The target is a pentapeptide repeat-containing protein.

Target sequence: MEGNLNRKFDLHKKWVETIGKEGEMLKLDEVDLRSFDLSGILLEQAYLIECIFDHLRLENIDFHTSLLASSTFKNAYLDKCDFYKSDLRYTDFSNCVIKNSRFSKGDCWEAIFRNAYLLDCNLINVSFYLTDFSWARLENIDISVATFEETLLGGVTLKNIKGIEEAHIKSINIGTLEKPILLKSDEAKKWMLEKCEVSG

Starting nanobody, numbered sequentially along the chain: QVQLVESGGGLVQAGGSLRLSCAASGIILKRSVSAWYRQDPGKQRALVARIINKRRIYYDDSVKGRFTISRDNAKNTVHLQMNSLKPEDTAVYYCNARPPGSREQYWGQGTQVTVSS

Folding the sequences together gives this model.
């Protein structure tokens, strides 16, 4: 079992390094990765649908352009991870600590960041349709040209958020999914600016 | 070309059970968000239960503990097991599916559930 997965990792490494000429693209569907040490494993450009990364410490992991839809990272610690152009639809990052990580050009459609702490992260040009940031803490974050639509921000803490003026804020939900309180366009942007705590 | 066909509705006494089924063609439910909605006369459709995957399932508070949504990927069907039915559960129930990466939604024709006192 573990040996088979390690062989898949080796084939993927070769596939990435030879630009598809050798090896085999990593394809994991509904795989529980919690018992694996992913240090040094290449996970970019991989198919990782409905996989479980819960509780892991993920440091310096490159997930760029990977298909991660419906995968979970509940209670994980992420530092210097790269999700550039990743498919993060329906992912679950509840209760994560996420630091120094890039999500730019990612698709976070209905992703969950409930109670997560995001520090020093790049959210430039991310899609946040119905993304759940309820009770999350976002600090030192760049959301320039990100898209917000019915994004749940109830109970959120915002500190030092760059790019609110440049974001495409169609609507936010400052209530709950069951009892929405929708703010649209300029009203939503004003709310986020007023909510945002600024250092210095 | 996408079709969602509901079945399993009908008349049942309070306290009874029904199992609604939704067979899909032209869409693969494993990669879609599936849901059951209800519609009362003169009102908009309301979400009853939604399944993204086996670990991410939502229920309206009024049905928690009584209803169970499930998906059979091999048969490409989604089900709603309705237990301990109450007269207020009377409504037309609709299957809904949303394919990945799309705002498009597909609806079935609906199936009537009637719960008598």
């Amino acid at each position: 079992m573990e040996g088979n997965l390690n062989r898949k990792f080796d084939l993927h490494k070769k596939w990435v390094e030879t630009i598809g000429k050798e090896g085999e693209m990593l394809k994991l569907d509904e795989v529980d990765l919690r018992s694996f040490d992913l240090s040094g494993i290449l996970l970019e450009q991989a198919y990782l649908i409905e996989c479980i990364f819960d509780h892991l410490r993920l440091e310096n992991i490159d997930f760029h352009t990977s298909l991660l839809a419906s995968s979970t990272f509940k209670n994980a610690y992420l530092d210097k991870c790269d999700f550039y152009k990743s498919d993060l639809r329906y992912t679950d990052f509840s209760n994560c600590v996420i630091k120094n990580s890039r999500f730019s050009k990612g698709d976070c459609w209905e992703a969950i960041f409930r109670n997560a702490y995001l520090l020093d992260c790049n959210l430039i040009n991310v899609s946040f349709y119905l993304t759940d940031f309820s009770w999350a803490r976002l600090e030192n974050i760049d959301i320039s040209v990100a898209t917000f639509e019915e994004t749940l921000l109830g109970g959120v803490t915002l500190k030092n958020i760059k790019g609110i003026e440049e974001a495409h804020i169609k609507s936010i939900n400052i209530g709950t999914l069951e009892k929405p309180i929708l703010l649209k366009s300029d009203e939503a942007k004003k709310w986020m600016l007023e909510k945002c705590e600024v250092s210095g | 070309q996408v079709q969602l066909v509901e079945s399993g509705g009908g008349l049942v006494q309070a306290g009874g059970s029904l199992r609604l089924s939704c067979a899909a063609s032209g869409i693969i439910l494993k990669r879609s968000v599936s849901a059951w909605y209800r519609q009362d006369p003169g009102k908009q459709r309301a979400l009853v239960a939604r399944i993204i995957n086996k670990r991410r399932i939502y229920y309206d508070d009024s049905v928690k503990g009584r209803f169970t949504i499930s998906r059979d990927n091999a048969k490409n069907t989604v089900h709603l097991q309705m237990n301990s039915l109450k007269p207020e559960d009377t409504a037309v129930y609709y299957c809904n599916a949303r394919p990945p990466g799309s705002r498009e939604q597909y609806w079935g024709q609906g199936t009537q559930v009637t719960v008598s006192s």

All structures and binding effects here come from computation, and none has been measured.

## Mutant 1: Ile52→Pro + Arg103→Ser

The binder's Ile52, in CDR2, rests against target Tyr90. Its Arg103, in CDR3, lies against target Trp109 and Tyr129 and forms a salt bridge with Glu149. The binder bearing both edits is predicted to stick less well than the starting sequence, which remains the parent. It cannot be placed reliably on the target. Proline may distort CDR2 and serine lacks arginine's reach and charge, but their effects cannot be separated.

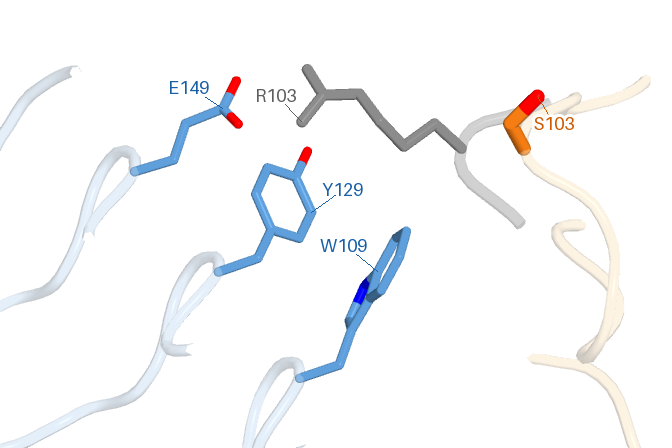
Arg103→Ser overlaid on the parent's pose, with the old side chain gray, the new one orange, and target Trp109, Tyr129 and Glu149 blue. The close-ups each come from a single predicted structure, whose polar contacts are dashed; the description keeps to bonds found in a majority of the models.

## Mutant 2: Gly101→Tyr

Gly101, in CDR3, only grazes target Arg89 and Trp109. The variant behaves in the model much like the parent sequence and is not kept. The new ring reaches target Leu67, but this hydrophobic contact apparently adds little.

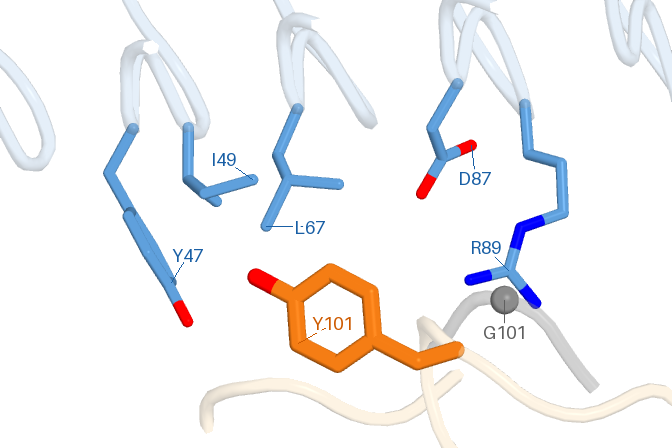
Gly101→Tyr near target Tyr47, Ile49 and Leu67, with the parent overlaid on the new pose.

## Mutant 3: Gly101→Trp

A larger ring replaces the same glycine, at the fringe of target Arg89 and Trp109. The model returns essentially unaltered binding, and the parent sequence stays. The mutant's position on the target is uncertain, so no contacts can explain the result.

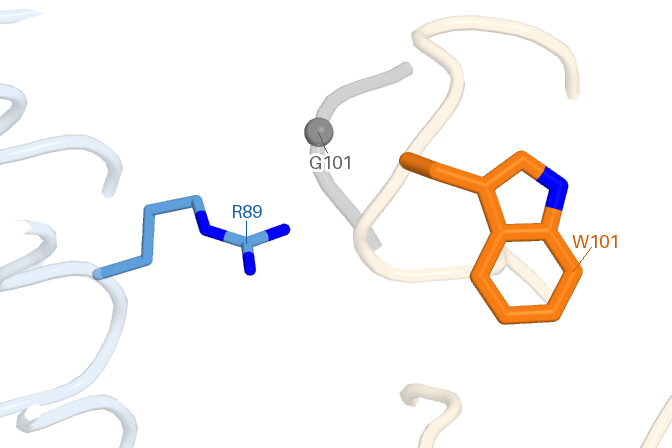
Gly101→Trp near target Arg89, overlaid on the parent's pose.

## Mutant 4: Arg103→Lys

This edit keeps the positive charge with which Arg103 meets target Glu149, beside Trp109 and Tyr129. Predicted binding improves, and the mutant becomes the parent sequence. Lysine retains the salt bridge and both aromatic neighbors. Its slimmer tip may fit more easily, though the contacts themselves do not explain the gain.

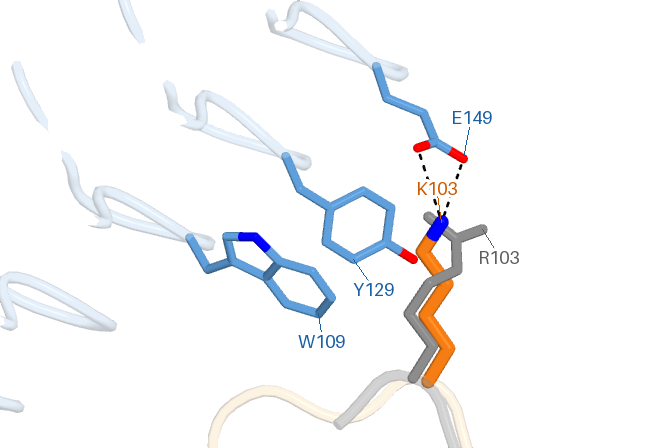
Arg103→Lys with target Trp109, Tyr129 and Glu149.

## Mutant 5: Arg31→His + Pro100→Tyr

In the parent sequence, Arg31 of CDR1 leans on target Ile49, and the backbone of Pro100 in CDR3 hydrogen-bonds to target Arg89. The binder bearing this pair is predicted to stick far better, and both edits carry forward.

His31 keeps the Ile49 contact and also sits against target Asp29, hydrogen-bonding to it. Tyr100 settles among target Ile49, Ala69, Ser70 and Tyr90, with a hydrogen bond to Ser70. The binder's Ser102 now makes a backbone hydrogen bond to Arg89, while its Arg98 loses a salt bridge to target Glu110. Both new rings combine packing with hydrogen bonding, which plausibly suits this partly polar surface, but neither can take the credit alone.

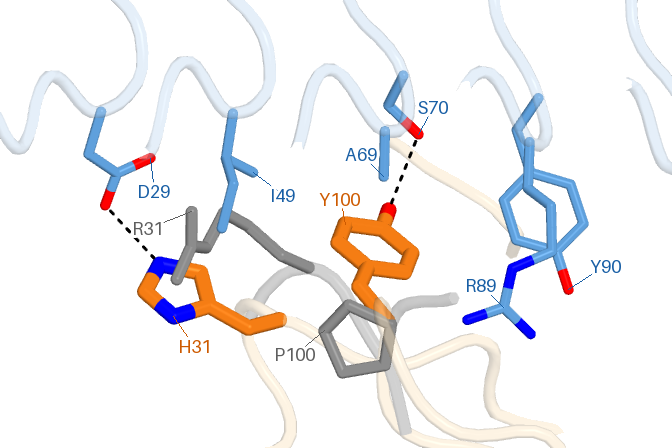
Arg31→His + Pro100→Tyr with target Asp29, Ile49, Ala69, Ser70 and Tyr90, the parent overlaid on the new pose.

## Mutant 6: Gly101→Lys

Gly101 now lightly brushes target Leu67, Asp87 and Arg89. The variant is modelled as a severely compromised binder and is dropped. The lysine lies against Arg89 and forms no salt bridge with Asp87, so repulsion between positive charges is the likely cost. The binder's His31 also loses its packing against target Asp29.

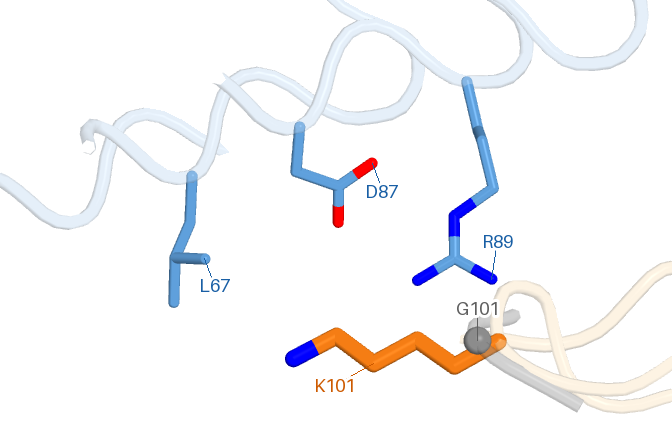
Gly101→Lys with target Leu67, Asp87 and Arg89, the parent overlaid on the new pose.

## Mutant 7: Lys54→Arg + Lys103→Gln

Lys54, in CDR2, forms a salt bridge with target Glu30, and Lys103 now pairs with target Asp107. The model gives about the same binding, so the parent sequence stands. Both bridges disappear: Arg54 only skims target Glu30 and Glu50, and Gln103 skims Arg89, Asp107 and Trp109. The contacts do not explain this tolerance, and the edits could be offsetting each other.

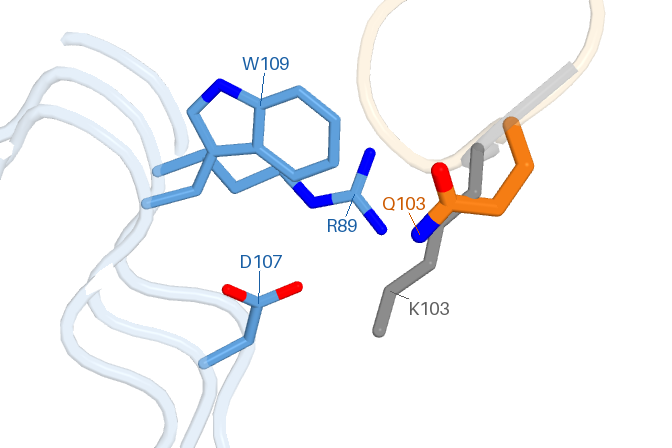
Lys103→Gln with target Arg89, Asp107 and Trp109.

## Mutant 8: Pro99→Glu

Pro99, in CDR3, makes only glancing contact with target Arg89. Predicted binding drops sharply, and the edit is discarded. No dependable pose emerges. Although glutamate could in principle pair with Arg89, the proline may matter more for holding the loop in shape just ahead of the binder's Tyr100.

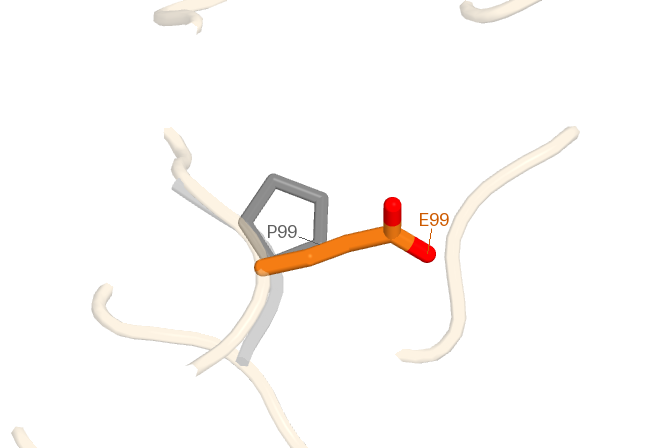
Pro99→Glu overlaid on the parent's pose, with no target residue close enough to be drawn.

## Mutant 9: Gly101→Tyr

Tyrosine is tried in the current parent sequence, where Gly101 sits loosely by target Leu67, Asp87 and Arg89. This binder is expected to stick about as well as the parent and is not adopted. The backbones of Tyr101 and Tyr100 gain hydrogen bonds to target Arg89, but the new ring finds no steady packing, which may be why little changes.

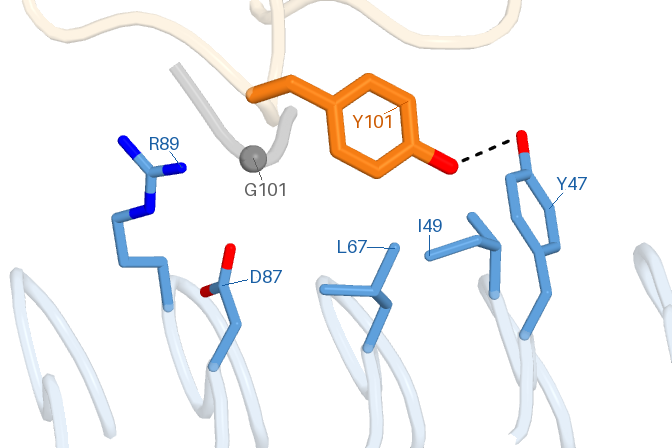
Gly101→Tyr with target Tyr47, Ile49, Leu67, Asp87 and Arg89.

## Mutant 10: Ile52→Val + Tyr100→Asn

The binder's Ile52 contacts target Tyr90, while Tyr100 lies among target Ile49, Ala69, Ser70 and Tyr90 and hydrogen-bonds to Ser70. The variant is predicted to be a much poorer binder, and neither edit is kept.

Val52 still reaches Tyr90, but Asn100 retains only that one of the tyrosine's partners. The pose shifts, costing the binder's Lys30 and His31 their polar bonds to target Asp29. Loss of the ring is the likelier cause, though the valine may contribute.

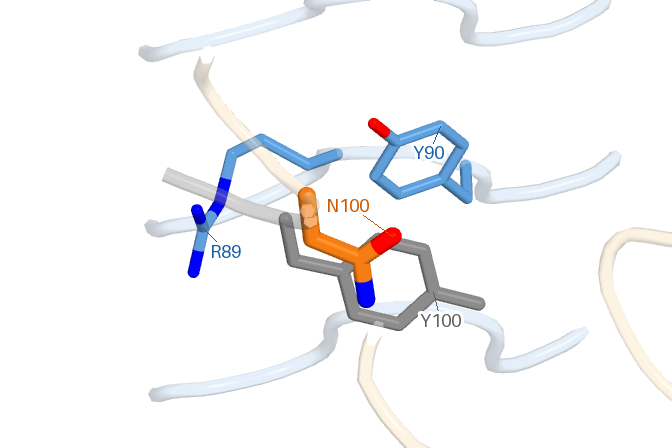
Tyr100→Asn with target Arg89 and Tyr90, the parent overlaid on the new pose.

## Mutant 11: Lys54→Ile

A hydrophobic side chain replaces the lysine that pairs with target Glu30. The model shows heavily impaired binding, so Lys54 stays. Ile54 finds no lasting partner, and the binder's His31 and Tyr100 lose contact with target Ile49 and Tyr90, respectively. Since arginine is tolerated in mutant 7 without the bridge, a positive or at least polar side chain near this acidic patch may matter more than the specific bond.

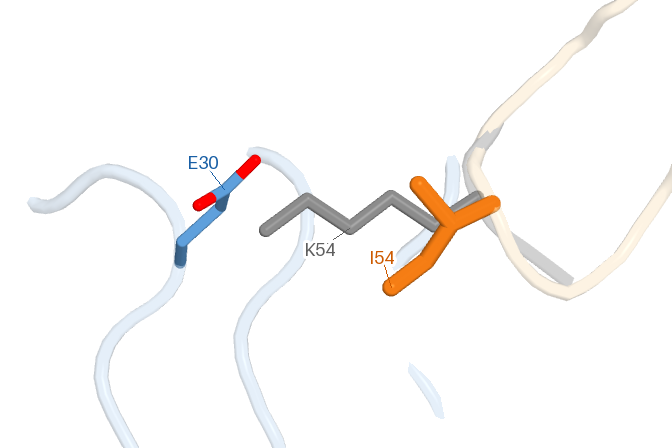
Lys54→Ile with target Glu30.

## Mutant 12: Tyr100→Met

This edit alone replaces the ring that spans target Ile49, Ala69, Ser70 and Tyr90. Computed binding falls steeply, and the parent sequence is retained. Met100 touches only Tyr90, the pose moves, and the binder's His31 lets go of target Asp29. As with asparagine, the broad packing and the Ser70 hydrogen bond vanish, suggesting that tyrosine anchors the pose in a way that hydrophobicity alone cannot.

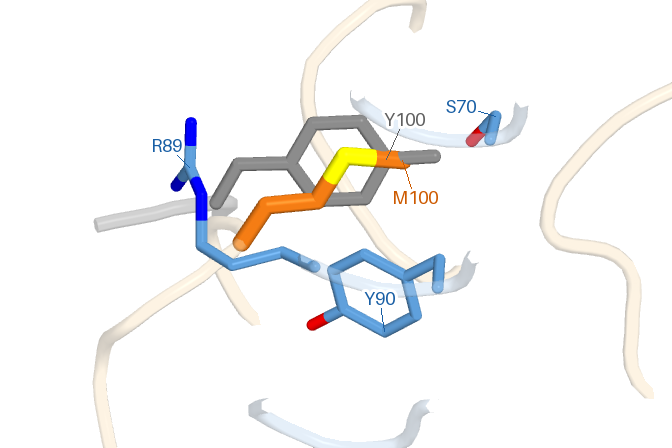
Tyr100→Met with target Ser70, Arg89 and Tyr90, the parent overlaid on the new pose.

## Mutant 13: Arg50→Lys

Arg50, in CDR2, forms a salt bridge with target Glu110. The binder bearing lysine is predicted to stick better and becomes the parent sequence. The bridge persists and no new contact accounts for the gain. Lysine may simply deliver the same charge with less bulk.

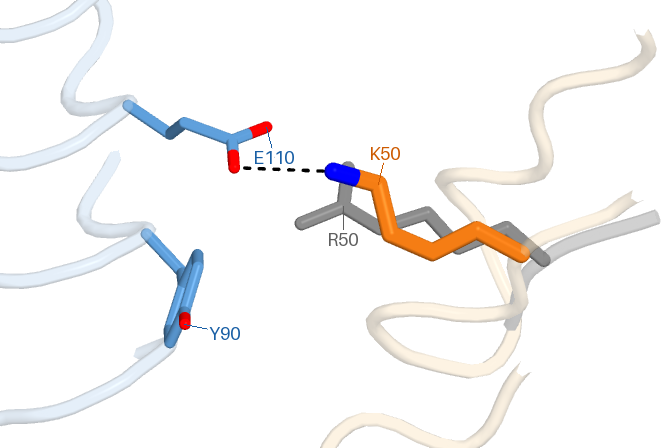
Arg50→Lys with target Tyr90 and Glu110.

## Mutant 14: Val33→Ile

Val33, in CDR1, sits against target Tyr90, and isoleucine adds a single carbon. The variant is modelled as a far weaker binder and is set aside. Ile33 still meets Tyr90, but the binder's His31 loses its packing against target Asp29. The extra bulk may nudge CDR1 out of a snug fit, though this small contact change hardly explains so large a loss.

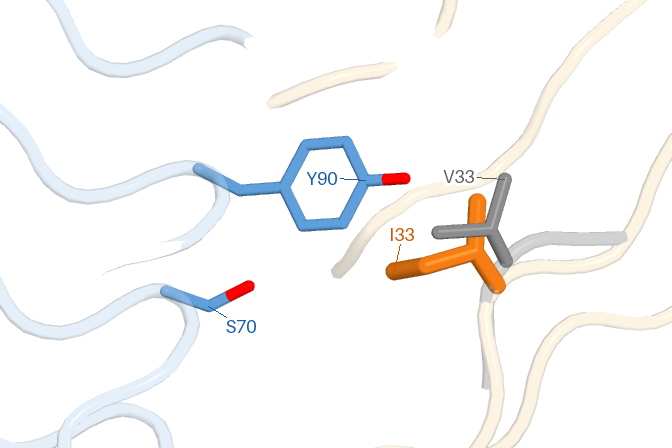
Val33→Ile with target Ser70 and Tyr90.

## Mutant 15: His31→Tyr

His31 lies against target Asp29 and hydrogen-bonds to it. The model reports greatly impaired binding, so histidine remains. Tyr31 keeps both interactions and also touches target Ile49, leaving the loss unexplained by contacts. The longer side chain may fit less comfortably.

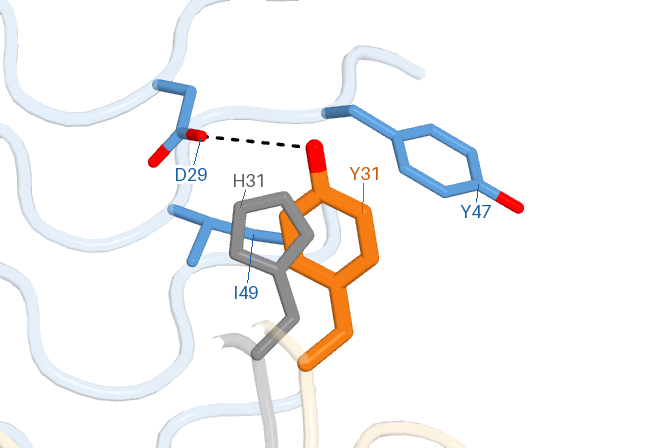
His31→Tyr with target Asp29, Tyr47 and Ile49.

## Mutant 16: Gly101→Tyr

Gly101 still has only faint contact with target Leu67, Asp87 and Arg89, in a parent sequence that now carries Lys50. Predicted binding improves, and the edit is kept.

The ring lies across target Tyr47, Ile49 and Leu67, a hydrophobic patch well suited to an aromatic side chain. Tyr100 gains contact with target Glu50 and a backbone hydrogen bond to Arg89, although the binder's Lys103 comes near that arginine's like charge. The fuller packing probably explains why tyrosine helps here and not in mutants 2 and 9. Only Arg50→Lys separates this sequence from mutant 9, and how it would influence the ring is unclear.

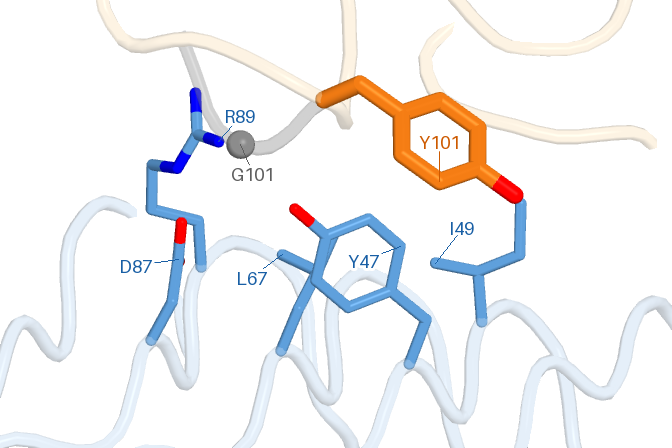
Gly101→Tyr with target Tyr47, Ile49, Leu67, Asp87 and Arg89.

## What this target wants

Mutant 16 is the best design overall, carrying Arg31→His + Arg50→Lys + Pro100→Tyr + Gly101→Tyr + Arg103→Lys. It is predicted to bind far better than the start, with a confidently modelled interface.

Final sequence: QVQLVESGGGLVQAGGSLRLSCAASGIILKHSVSAWYRQDPGKQRALVAKIINKRRIYYDDSVKGRFTISRDNAKNTVHLQMNSLKPEDTAVYYCNARPYYSKEQYWGQGTQVTVSS

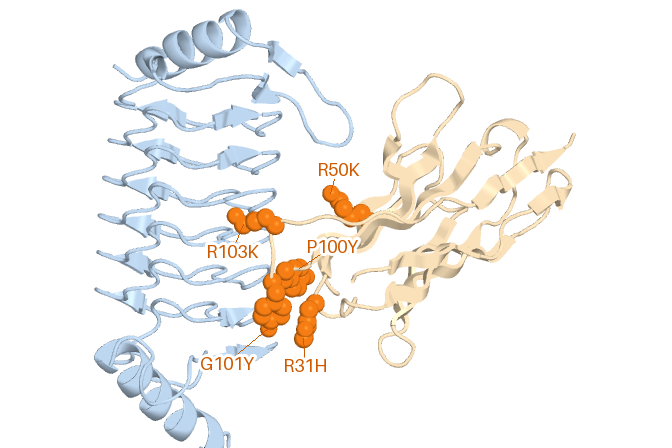
The final complex, with the target pale blue, the binder pale orange and side chains that differ from the start as orange spheres.

The predictions favor an aromatic center in CDR3. Tyr100 fills the site formed by target Ile49, Ala69, Ser70 and Tyr90, while Tyr101 helps when it can cover target Tyr47, Ile49 and Leu67. The binder's Val33 and Ile52 give target Tyr90 compact hydrophobic partners, and His31 supplies a small hydrogen-bonding ring for target Asp29.

Around this center, the favored design meets the target's acidic residues with lysines: Lys30 with Asp29 and Glu30, Lys54 with Glu30, Lys50 with Glu110, and Lys103 with Asp107. Lysine is preferred to arginine at binder positions 50 and 103, though the bridge from 103 may be dispensable.

The predictions argue against a positive charge at binder position 101 beside target Arg89, a hydrophobic residue at 54, and extra bulk at 33. They also disfavor exchanging His31 for tyrosine, Pro99 for glutamate, or Tyr100 for a side chain without its ring.